# Reworking a nanobody at the leucine-centred site of SprT-like

One leucine does more than its share of the work in this site. It belongs to the target, Protein SprT-like, a DNA repair protease, and three side chains of the starting nanobody meet on it. Nothing here was measured: the complexes are predicted structures, and every effect comes from comparing how favourably the model rated one interface against another.

Target: MNQAELQRHMEEVSLQFFQKEFRHQAVFNARLRTTGGRYLLKSHNIEMNPKYLENFGLAYFIGIMKHELCHYHLHLEKKGYQHRDQDFRELLKKVDAPRFCATIPREITMHEYTCKSCGKSFLRQRRFNVNRYRCGSCGGKLIQTDSKKIYTENP

Starting nanobody: DVQLVESGGGLVQPGGSLRLSCAYSGSTSSIYFVDWYRQAPGKERELVAGIIRFRLSGADSTNYADSVKGRFTISRDSAKNTVYLQMNSLKPEDTAVYYCNAGAPRGPGFKLYWGQGTQVTVSS

Backbone model:
């Protein structure tokens, strides 16, 4: 898929799933390391990571295109366009777009947390401050006990 | 519903060629894209190539994994409802079961269909 083909697909995805035109530029950016794409607030352009197309297949790549189009359309419409905004979360669900991109390489780091009182353990992809949170089962203090790399399955 | 049947696998020497076929049948007017995946014993399934159709022009756009670029070619024959994977300059590391995966629009997302796979063995 070349740059001209990416542009046409972004325009077609925008019309098909959003019923709105994409009027700016879609470009590949091979320098993106850990994200599938990004929306640029100043230019209104969308950048796509070519490694996501190469590694995760078209269903997932189109899902990322829809994710970036959520930012694009909401931002231009002066609505909540950030990940935390309700408008964004609602539009993502409406168009069946992923909230998160898989990492490249396919290896991810997981962080293990353990309750010191009941011994319950759980894994999180992102670290959190154990001093701000308690065990949901017993209210005990949490500690980070490990971090390990795991492989995700294909989409 | 859509049904996918892979064919064209077999035993081939290194440097040889094979052409895989993914024939799709049933409610096929809505097939949006086809991906080829492969899975070697003890390994995770990996993407090989994909083909997507432009809705207005009917032209195809293709993509490839780095490991197969320049050796493999994906193509579509709409009259036969078939997607091909031409595999040239085959290497022992290309040994795997090859699966086709088709996506059709379903509401805001895609329904995915999988074939049963076809074995490719590259060995001297």
């Amino acid at each position: 898929m070349n740059q001209a083909e990416l542009q046409r697909h972004m325009e077609e995805v925008s019309l098909q799933f959003f019923q709105k035109e994409f009027r700016h530029q879609a470009v590949f950016n091979a320098r993106l390391r850990t994200t599938g794409g990004r929306y640029l607030l100043k230019s209104h352009n969308i950048e796509m990571n070519p490694k996501y197309l190469e590694n995760f297949g078209l269903a997932y790549f189109i899902g990322i295109m829809k994710h970036e189009l959520c930012h694009y359309h909401l931002h231009l419409e002066k609505k909540g366009y950030q990940h935390r905004d309700q408008d964004f979360r609602e539009l993502l669900k409406k168009v069946d777009a992923p909230r998160f991109c898989a990492t490249i390489p396919r290896e991810i780091t997981m962080h293990e947390y353990t309750c010191k009182s009941c011994g319950k353990s759980f894994l999180r992809q992102r670290r959190f401050n154990v001093n701000r949170y308690r065990c949901g089962s017993c209210g005990g203090k949490l500690i980070q006990t490990d971090s390990k790399k795991i492989y995700t399955e294909n989409p | 519903d859509v049904q996918l049947v892979e064919s064209g696998g077999g035993l081939v020497q290194p440097g040889g060629s094979l052409r895989l076929s993914c024939a799709y049948s049933g409610s096929t007017s809505s097939i949006y894209f086809v991906d080829w995946y492969r899975q070697a014993p003890g390994k995770e399934r990996e993407l090989v190539a994909g083909i997507i159709r432009f809705r207005l022009s009917g032209a195809d756009s293709t993509n490839y994994a780095d490991s197969v670029k320049g050796r493999f070619t994906i193509s579509r024959d709409s009259a036969k409802n078939t997607v091909y994977l031409q595999m040239n300059s085959l290497k022992p590391e290309d040994t795997a079961v090859y699966y086709c995966n088709a996506g059709a629009p379903r509401g805001p997302g895609f329904k995915l269909y999988w074939g049963q796979g076809t074995q490719v063995t590259v060995s001297s």

Numbering runs straight along each chain, so it won't match the usual antibody schemes.

The leucine is the target's L58. The binder's F33 and D35 (CDR1) and I52 (CDR2) all touch it, and the D35 side chain also hydrogen-bonds to its backbone. On one side, binder F54 lies across the target helix carrying E5, R8, H9 and E12. On another, binder Y32 and F110 (CDR3) meet I62, with F110 also reaching F17. Binder P108, further along CDR3, sits by V95 and D96. This design was the first incumbent.

## CDR2 over the E5–E12 helix

Round 1 paired two mutations, D35V in CDR1 and F54N in CDR2. Predicted binding was much reduced, so the incumbent stayed. In the starting model D35 held the backbone of L58, while F54 covered E5, R8, H9 and E12. With both replaced, the model could not place the binder with confidence, so there are no new contacts to read. Valine cannot make D35's side-chain hydrogen bond, and asparagine is smaller and more polar than phenylalanine; either change may have hurt, and the pair doesn't separate them.

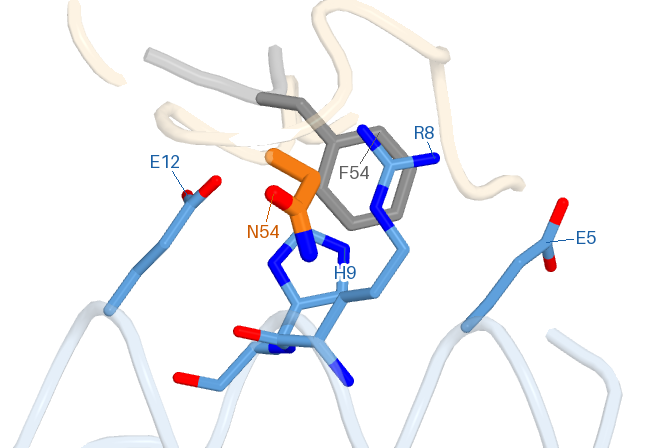
F54N on the binder, with the old side chain in gray, the new one in orange and target residues E5, R8, H9 and E12 in blue. Dashes in these pictures mark polar contacts in a single prediction; the description keeps to bonds found in a majority of the models.

Round 2 tried F54K together with G109S in CDR3. The modelled interface deteriorated badly, and the incumbent was kept. G109 had made only slight contact with F17, K66 and D96, whereas F54 was a main contact on the helix. Again no reliable placement came out. Lysine could in principle suit E5 and E12, but it also brings a positive charge near R8, which is a plausible problem. The serine may have contributed too.

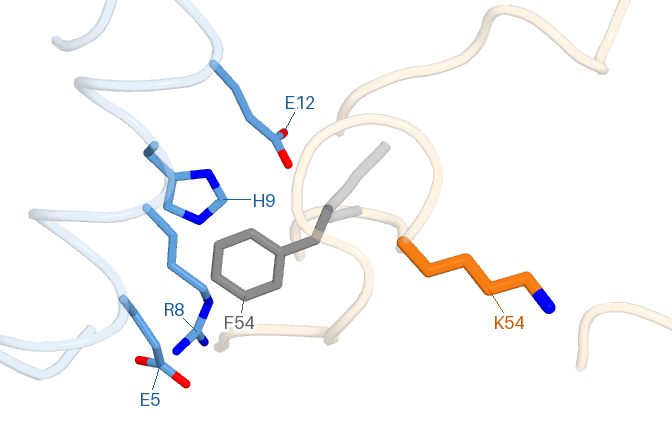
F54K on the binder, beside target residues E5, R8, H9 and E12.

## CDR3 tip and the L58 pocket

Round 3 was a single mutation, P108F. Predicted affinity fell sharply and the incumbent survived. P108 had packed against V95 and D96, and its backbone had hydrogen-bonded to K66. The phenylalanine version gave no trustworthy pose, so the fate of those contacts is unknown. The likeliest reading is that the much larger side chain did not fit this version of the binder.

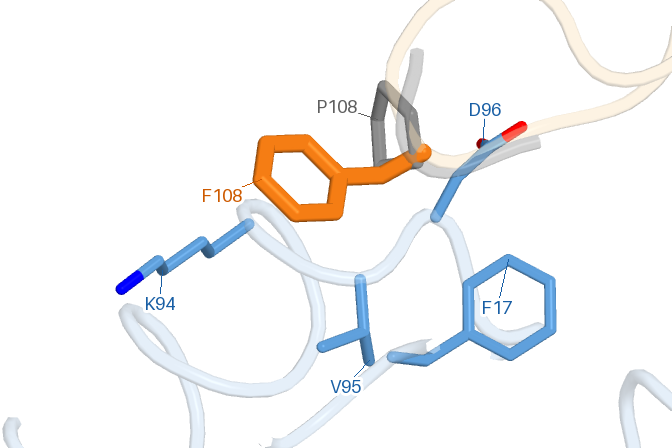
P108F on the binder, near target residues F17, K94, V95 and D96.

Round 4 joined F33V in CDR1 to L56D in CDR2. Predicted binding was weaker, plainly though not drastically, and neither mutation was carried forward. Here the model did give a readable complex. V33 still touched L58 and A59 but no longer reached I62, as expected of a smaller side chain. L56 had only grazed E12, and D56 made no lasting contact. The whole binder shifted: Y32 gained F17, and D35 gained G57 and a hydrogen bond to the backbone of A59, but L47 lost N55, and F54 lost E5 and R8. Those gains evidently did not pay for the losses, and the two mutations can't be judged apart.

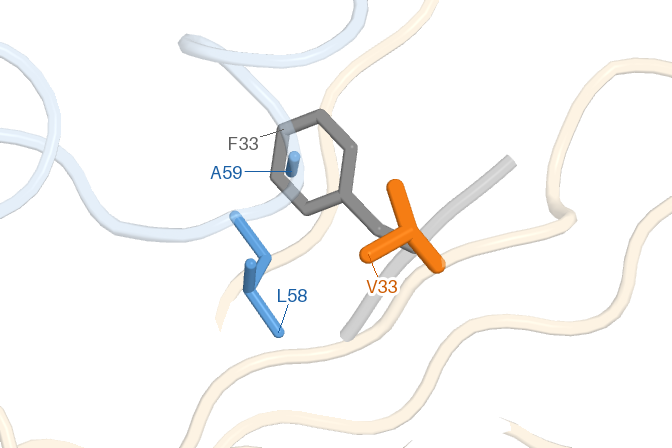
F33V on the binder, with target residues L58 and A59.

Round 5 kept the F33V idea but combined it with D35Y. Predicted binding was far weaker, leaving the starting design in place. These neighbours both sit on L58, one supplying nonpolar surface and the other a hydrogen bond. Together the replacements left no dependable pose. Tyrosine is bulkier than aspartate and lacks its charge, so a poor fit beside L58 is a reasonable guess, with the smaller V33 possibly adding to it.

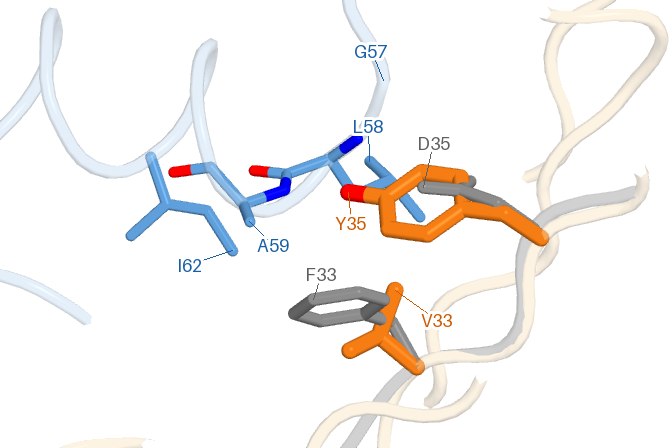
D35Y and F33V on the binder, around target residues G57, L58, A59 and I62.

Round 6 isolated position 35 with D35I. The modelled interface deteriorated severely, and the incumbent was unchanged. Isoleucine might look attractive next to a leucine, yet the binder could no longer be placed confidently. Since isoleucine cannot replace the side-chain hydrogen bond to L58's backbone, that lost polar link is the simplest explanation.

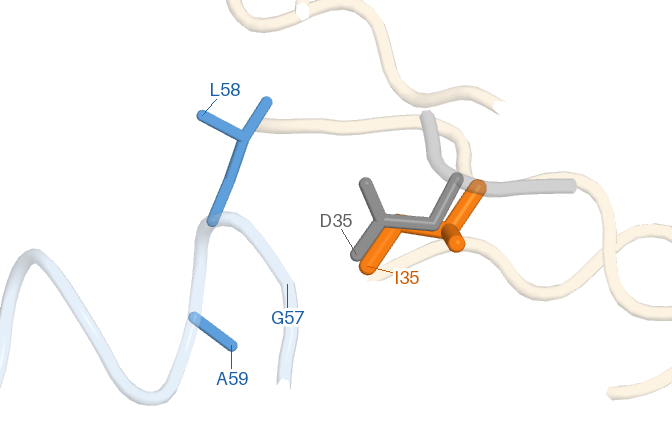
D35I on the binder, facing target residues G57, L58 and A59.

Round 7 put F33L together with P108T. Predicted affinity dropped heavily, and both were discarded. F33 had covered L58, A59 and I62; P108 had sat by V95 and D96. Leucine stays nonpolar but loses the aromatic ring, and threonine adds a polar group where proline had none. With no settled pose and two changes at once, the blame can't be assigned.

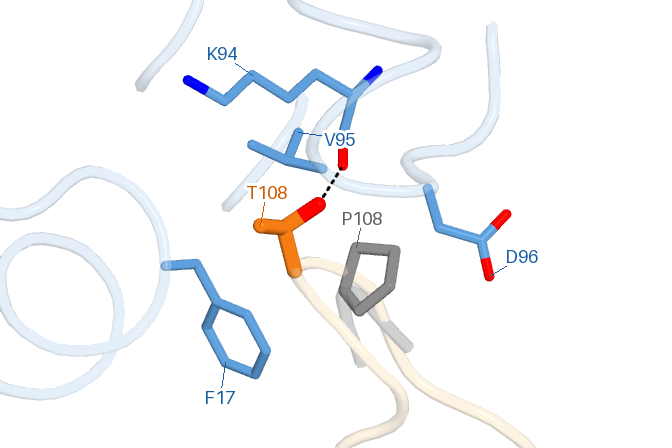
P108T on the binder, near target residues F17, K94, V95 and D96.

Round 8 was F110Y, in CDR3. Predicted binding was greatly reduced, and F110 stayed. It had been packed on F17 and I62, two nonpolar target residues. Tyrosine differs from phenylalanine by a single hydroxyl, yet the model lost confidence in the placement. A polar group arriving in a greasy contact is the probable cause.

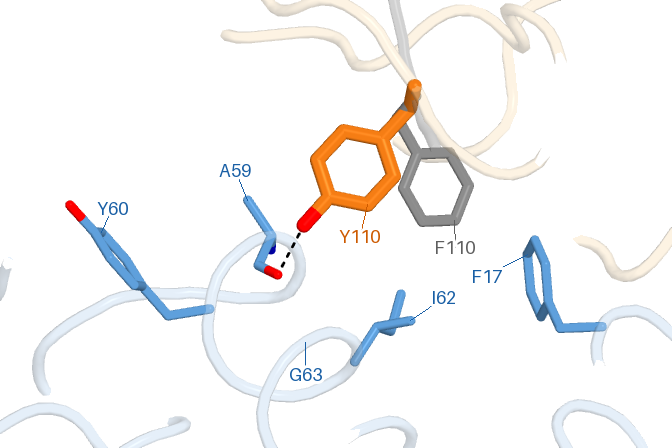
F110Y on the binder, among target residues F17, A59, Y60, I62 and G63.

## CDR2 between H9 and L58

Round 9 changed two adjacent residues, I51F and I52P. The predicted interface was far poorer, so the incumbent held. I51 had made only marginal contact with L58, while I52 packed on both H9 and L58. No firm pose remained. Proline restricts the backbone and offers a different shape from isoleucine, which may have disturbed the loop, but the larger F51 could equally be at fault.

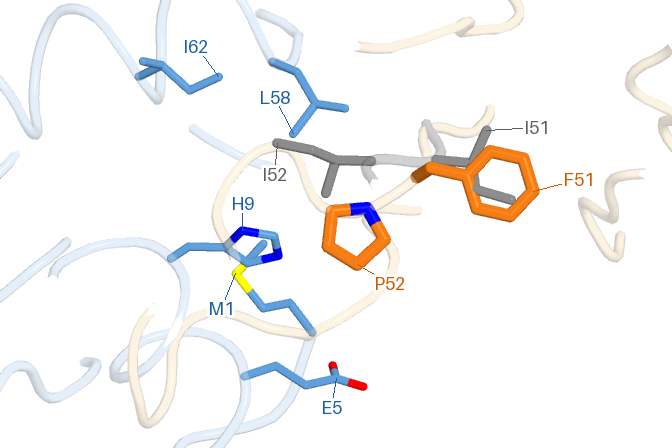
I52P and I51F on the binder, near target residues M1, E5, H9, L58 and I62.

Round 10 returned to position 54 with F54Y alone. Predicted binding was much weaker, and phenylalanine was retained. Tyrosine keeps the aromatic ring, so losing aromaticity cannot be the explanation here. The added hydroxyl is the obvious difference, and it may be unwelcome against the E5–E12 face; the model offered no confident pose to check this.

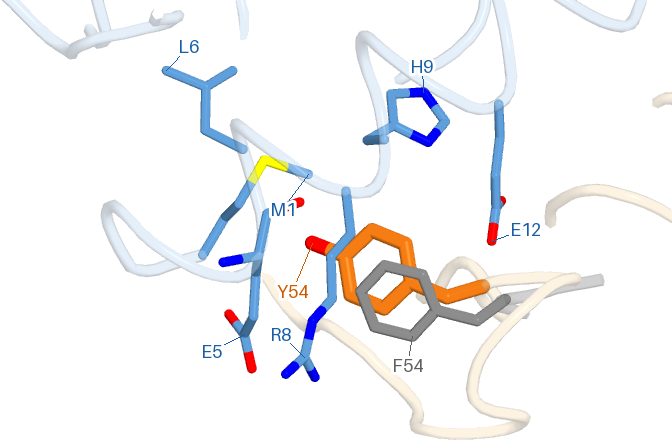
F54Y on the binder, over target residues M1, E5, L6, R8, H9 and E12.

Round 11 was I52L. Predicted binding improved, and the L52 design became the new incumbent. The leucine touched the same two residues as before, H9 and L58. Elsewhere, the Y37 side chain gained a hydrogen bond to the backbone of F56, while S61 stopped packing on H9. Leucine has the same size and greasiness as isoleucine but a different branching, so a slightly better fit is a fair inference.

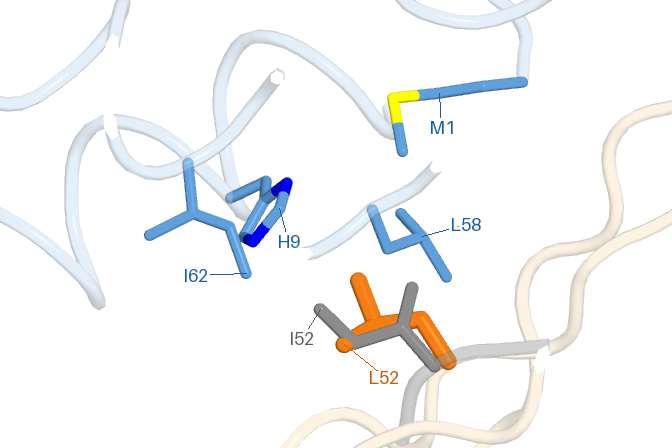
I52L on the binder, by target residues M1, H9, L58 and I62.

## Aromatics and loop edges around F17

Round 12 tested F110W on the L52 design. The modelled interface deteriorated severely, and F110 was kept. This time the pose was readable, and W110 still packed on F17 and I62, just as F110 had. The listed contacts therefore don't explain the drop. The larger ring system may fit less comfortably, but that is only a guess.

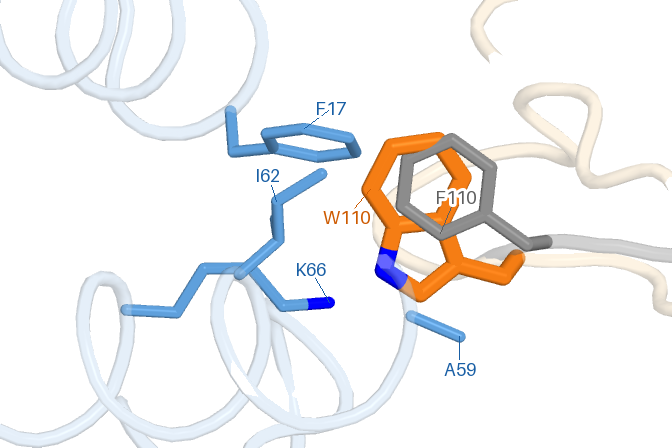
F110W on the binder, with target residues F17, A59, I62 and K66.

Round 13 combined Y32W in CDR1 with P108F in CDR3. Predicted affinity rose, and both mutations joined L52 in the new incumbent. W32 packed on V13 and F17, where Y32 had touched I62. F108 left V95, D96 and the hydrogen bond to K66, and settled against Q19 and K94; F110 also gained A59. Tryptophan's broad nonpolar surface plausibly suits V13 and F17. P108F had failed alone in the starting design, but that background also lacked L52, so W32 can't be given sole credit for the change.

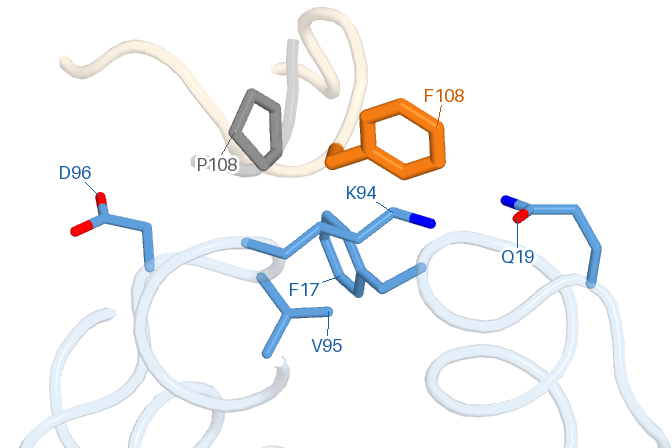
P108F on the binder, near target residues F17, Q19, K94, V95 and D96.

Round 14 asked about position 108 again, with F108Q. Predicted binding was essentially unchanged, so the incumbent kept F108. Glutamine held on to K94 but lost Q19. That such a different side chain scored alike suggests an aromatic ring isn't essential here.

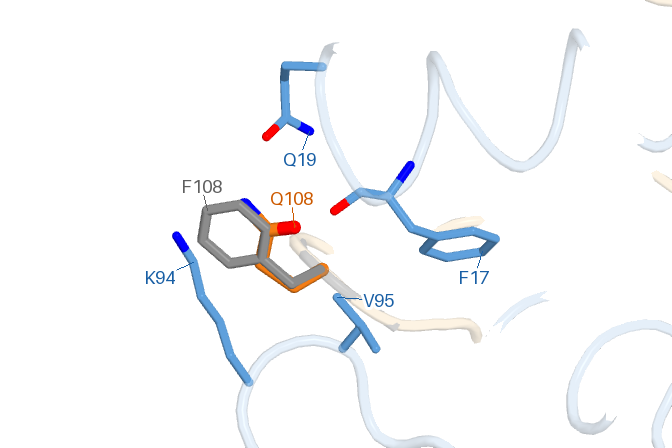
F108Q on the binder, near target residues F17, Q19, K94 and V95.

Round 15 was T28I, in CDR1. Predicted binding was stronger, and I28 was carried forward. Neither threonine nor isoleucine made a steady contact with the target. Elsewhere S61 gained a hydrogen bond to H9, and F110 lost I62. These small exchanges don't clearly account for the gain; an indirect effect within the binder is possible, but unproven.

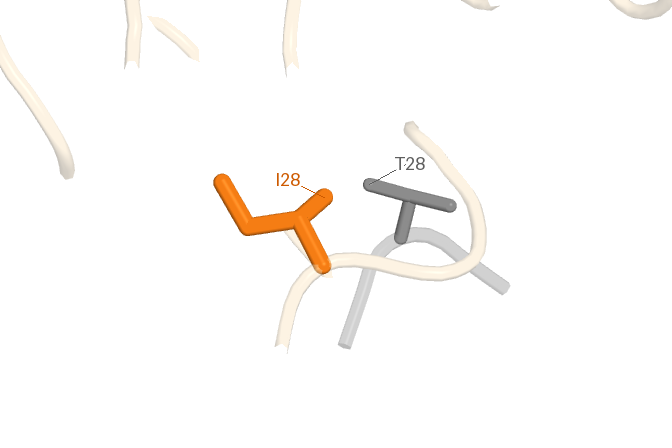
T28I on the binder, at a position with no target residue close enough to be drawn.

That design, carrying I52L, Y32W, P108F and T28I, was the overall best, with predicted binding far stronger than at the start.

Final nanobody: DVQLVESGGGLVQPGGSLRLSCAYSGSISSIWFVDWYRQAPGKERELVAGILRFRLSGADSTNYADSVKGRFTISRDSAKNTVYLQMNSLKPEDTAVYYCNAGAPRGFGFKLYWGQGTQVTVSS

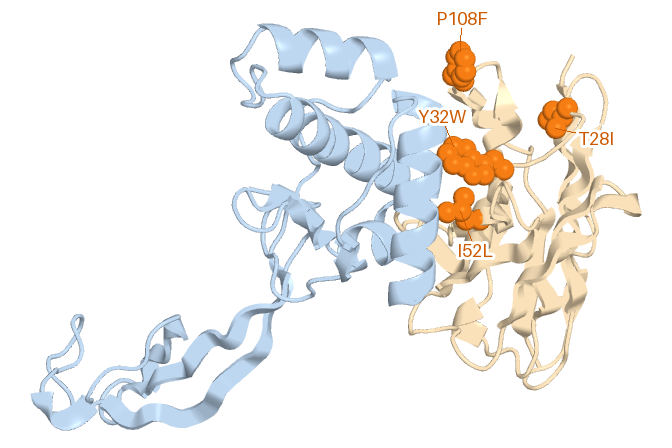
The whole final complex, with the target in pale blue, the binder in pale orange and the side chains that differ from the start as orange spheres.

## What this target wants from a binder

The predictions favor a nonpolar core with a few well-placed polar links. Around L58, keep an aspartate at 35: its side chain holds the L58 backbone, and valine, tyrosine and isoleucine all fared badly, though only isoleucine was tested alone. Keep phenylalanine at 33 to cover L58, A59 and I62; valine and leucine appeared only in losing pairs, so that advice is less certain. At 52, leucine is favored over isoleucine against H9 and L58, and proline is a risk.

Over E5, R8, H9 and E12, position 54 wants a plain phenylalanine. Avoid added polarity: even tyrosine was costly by itself. Position 110 is just as strict, with phenylalanine favored beside F17 and A59 over both tyrosine and tryptophan.

Tryptophan at 32 looks promising against V13, F17 and I62, though it was only tested alongside P108F. Position 108 is more tolerant in the later design, where phenylalanine and glutamine were equivalent, but its behaviour depends on the rest of the binder. Isoleucine at 28 is favored without a contact to explain it, a reminder that residues away from the target can still matter.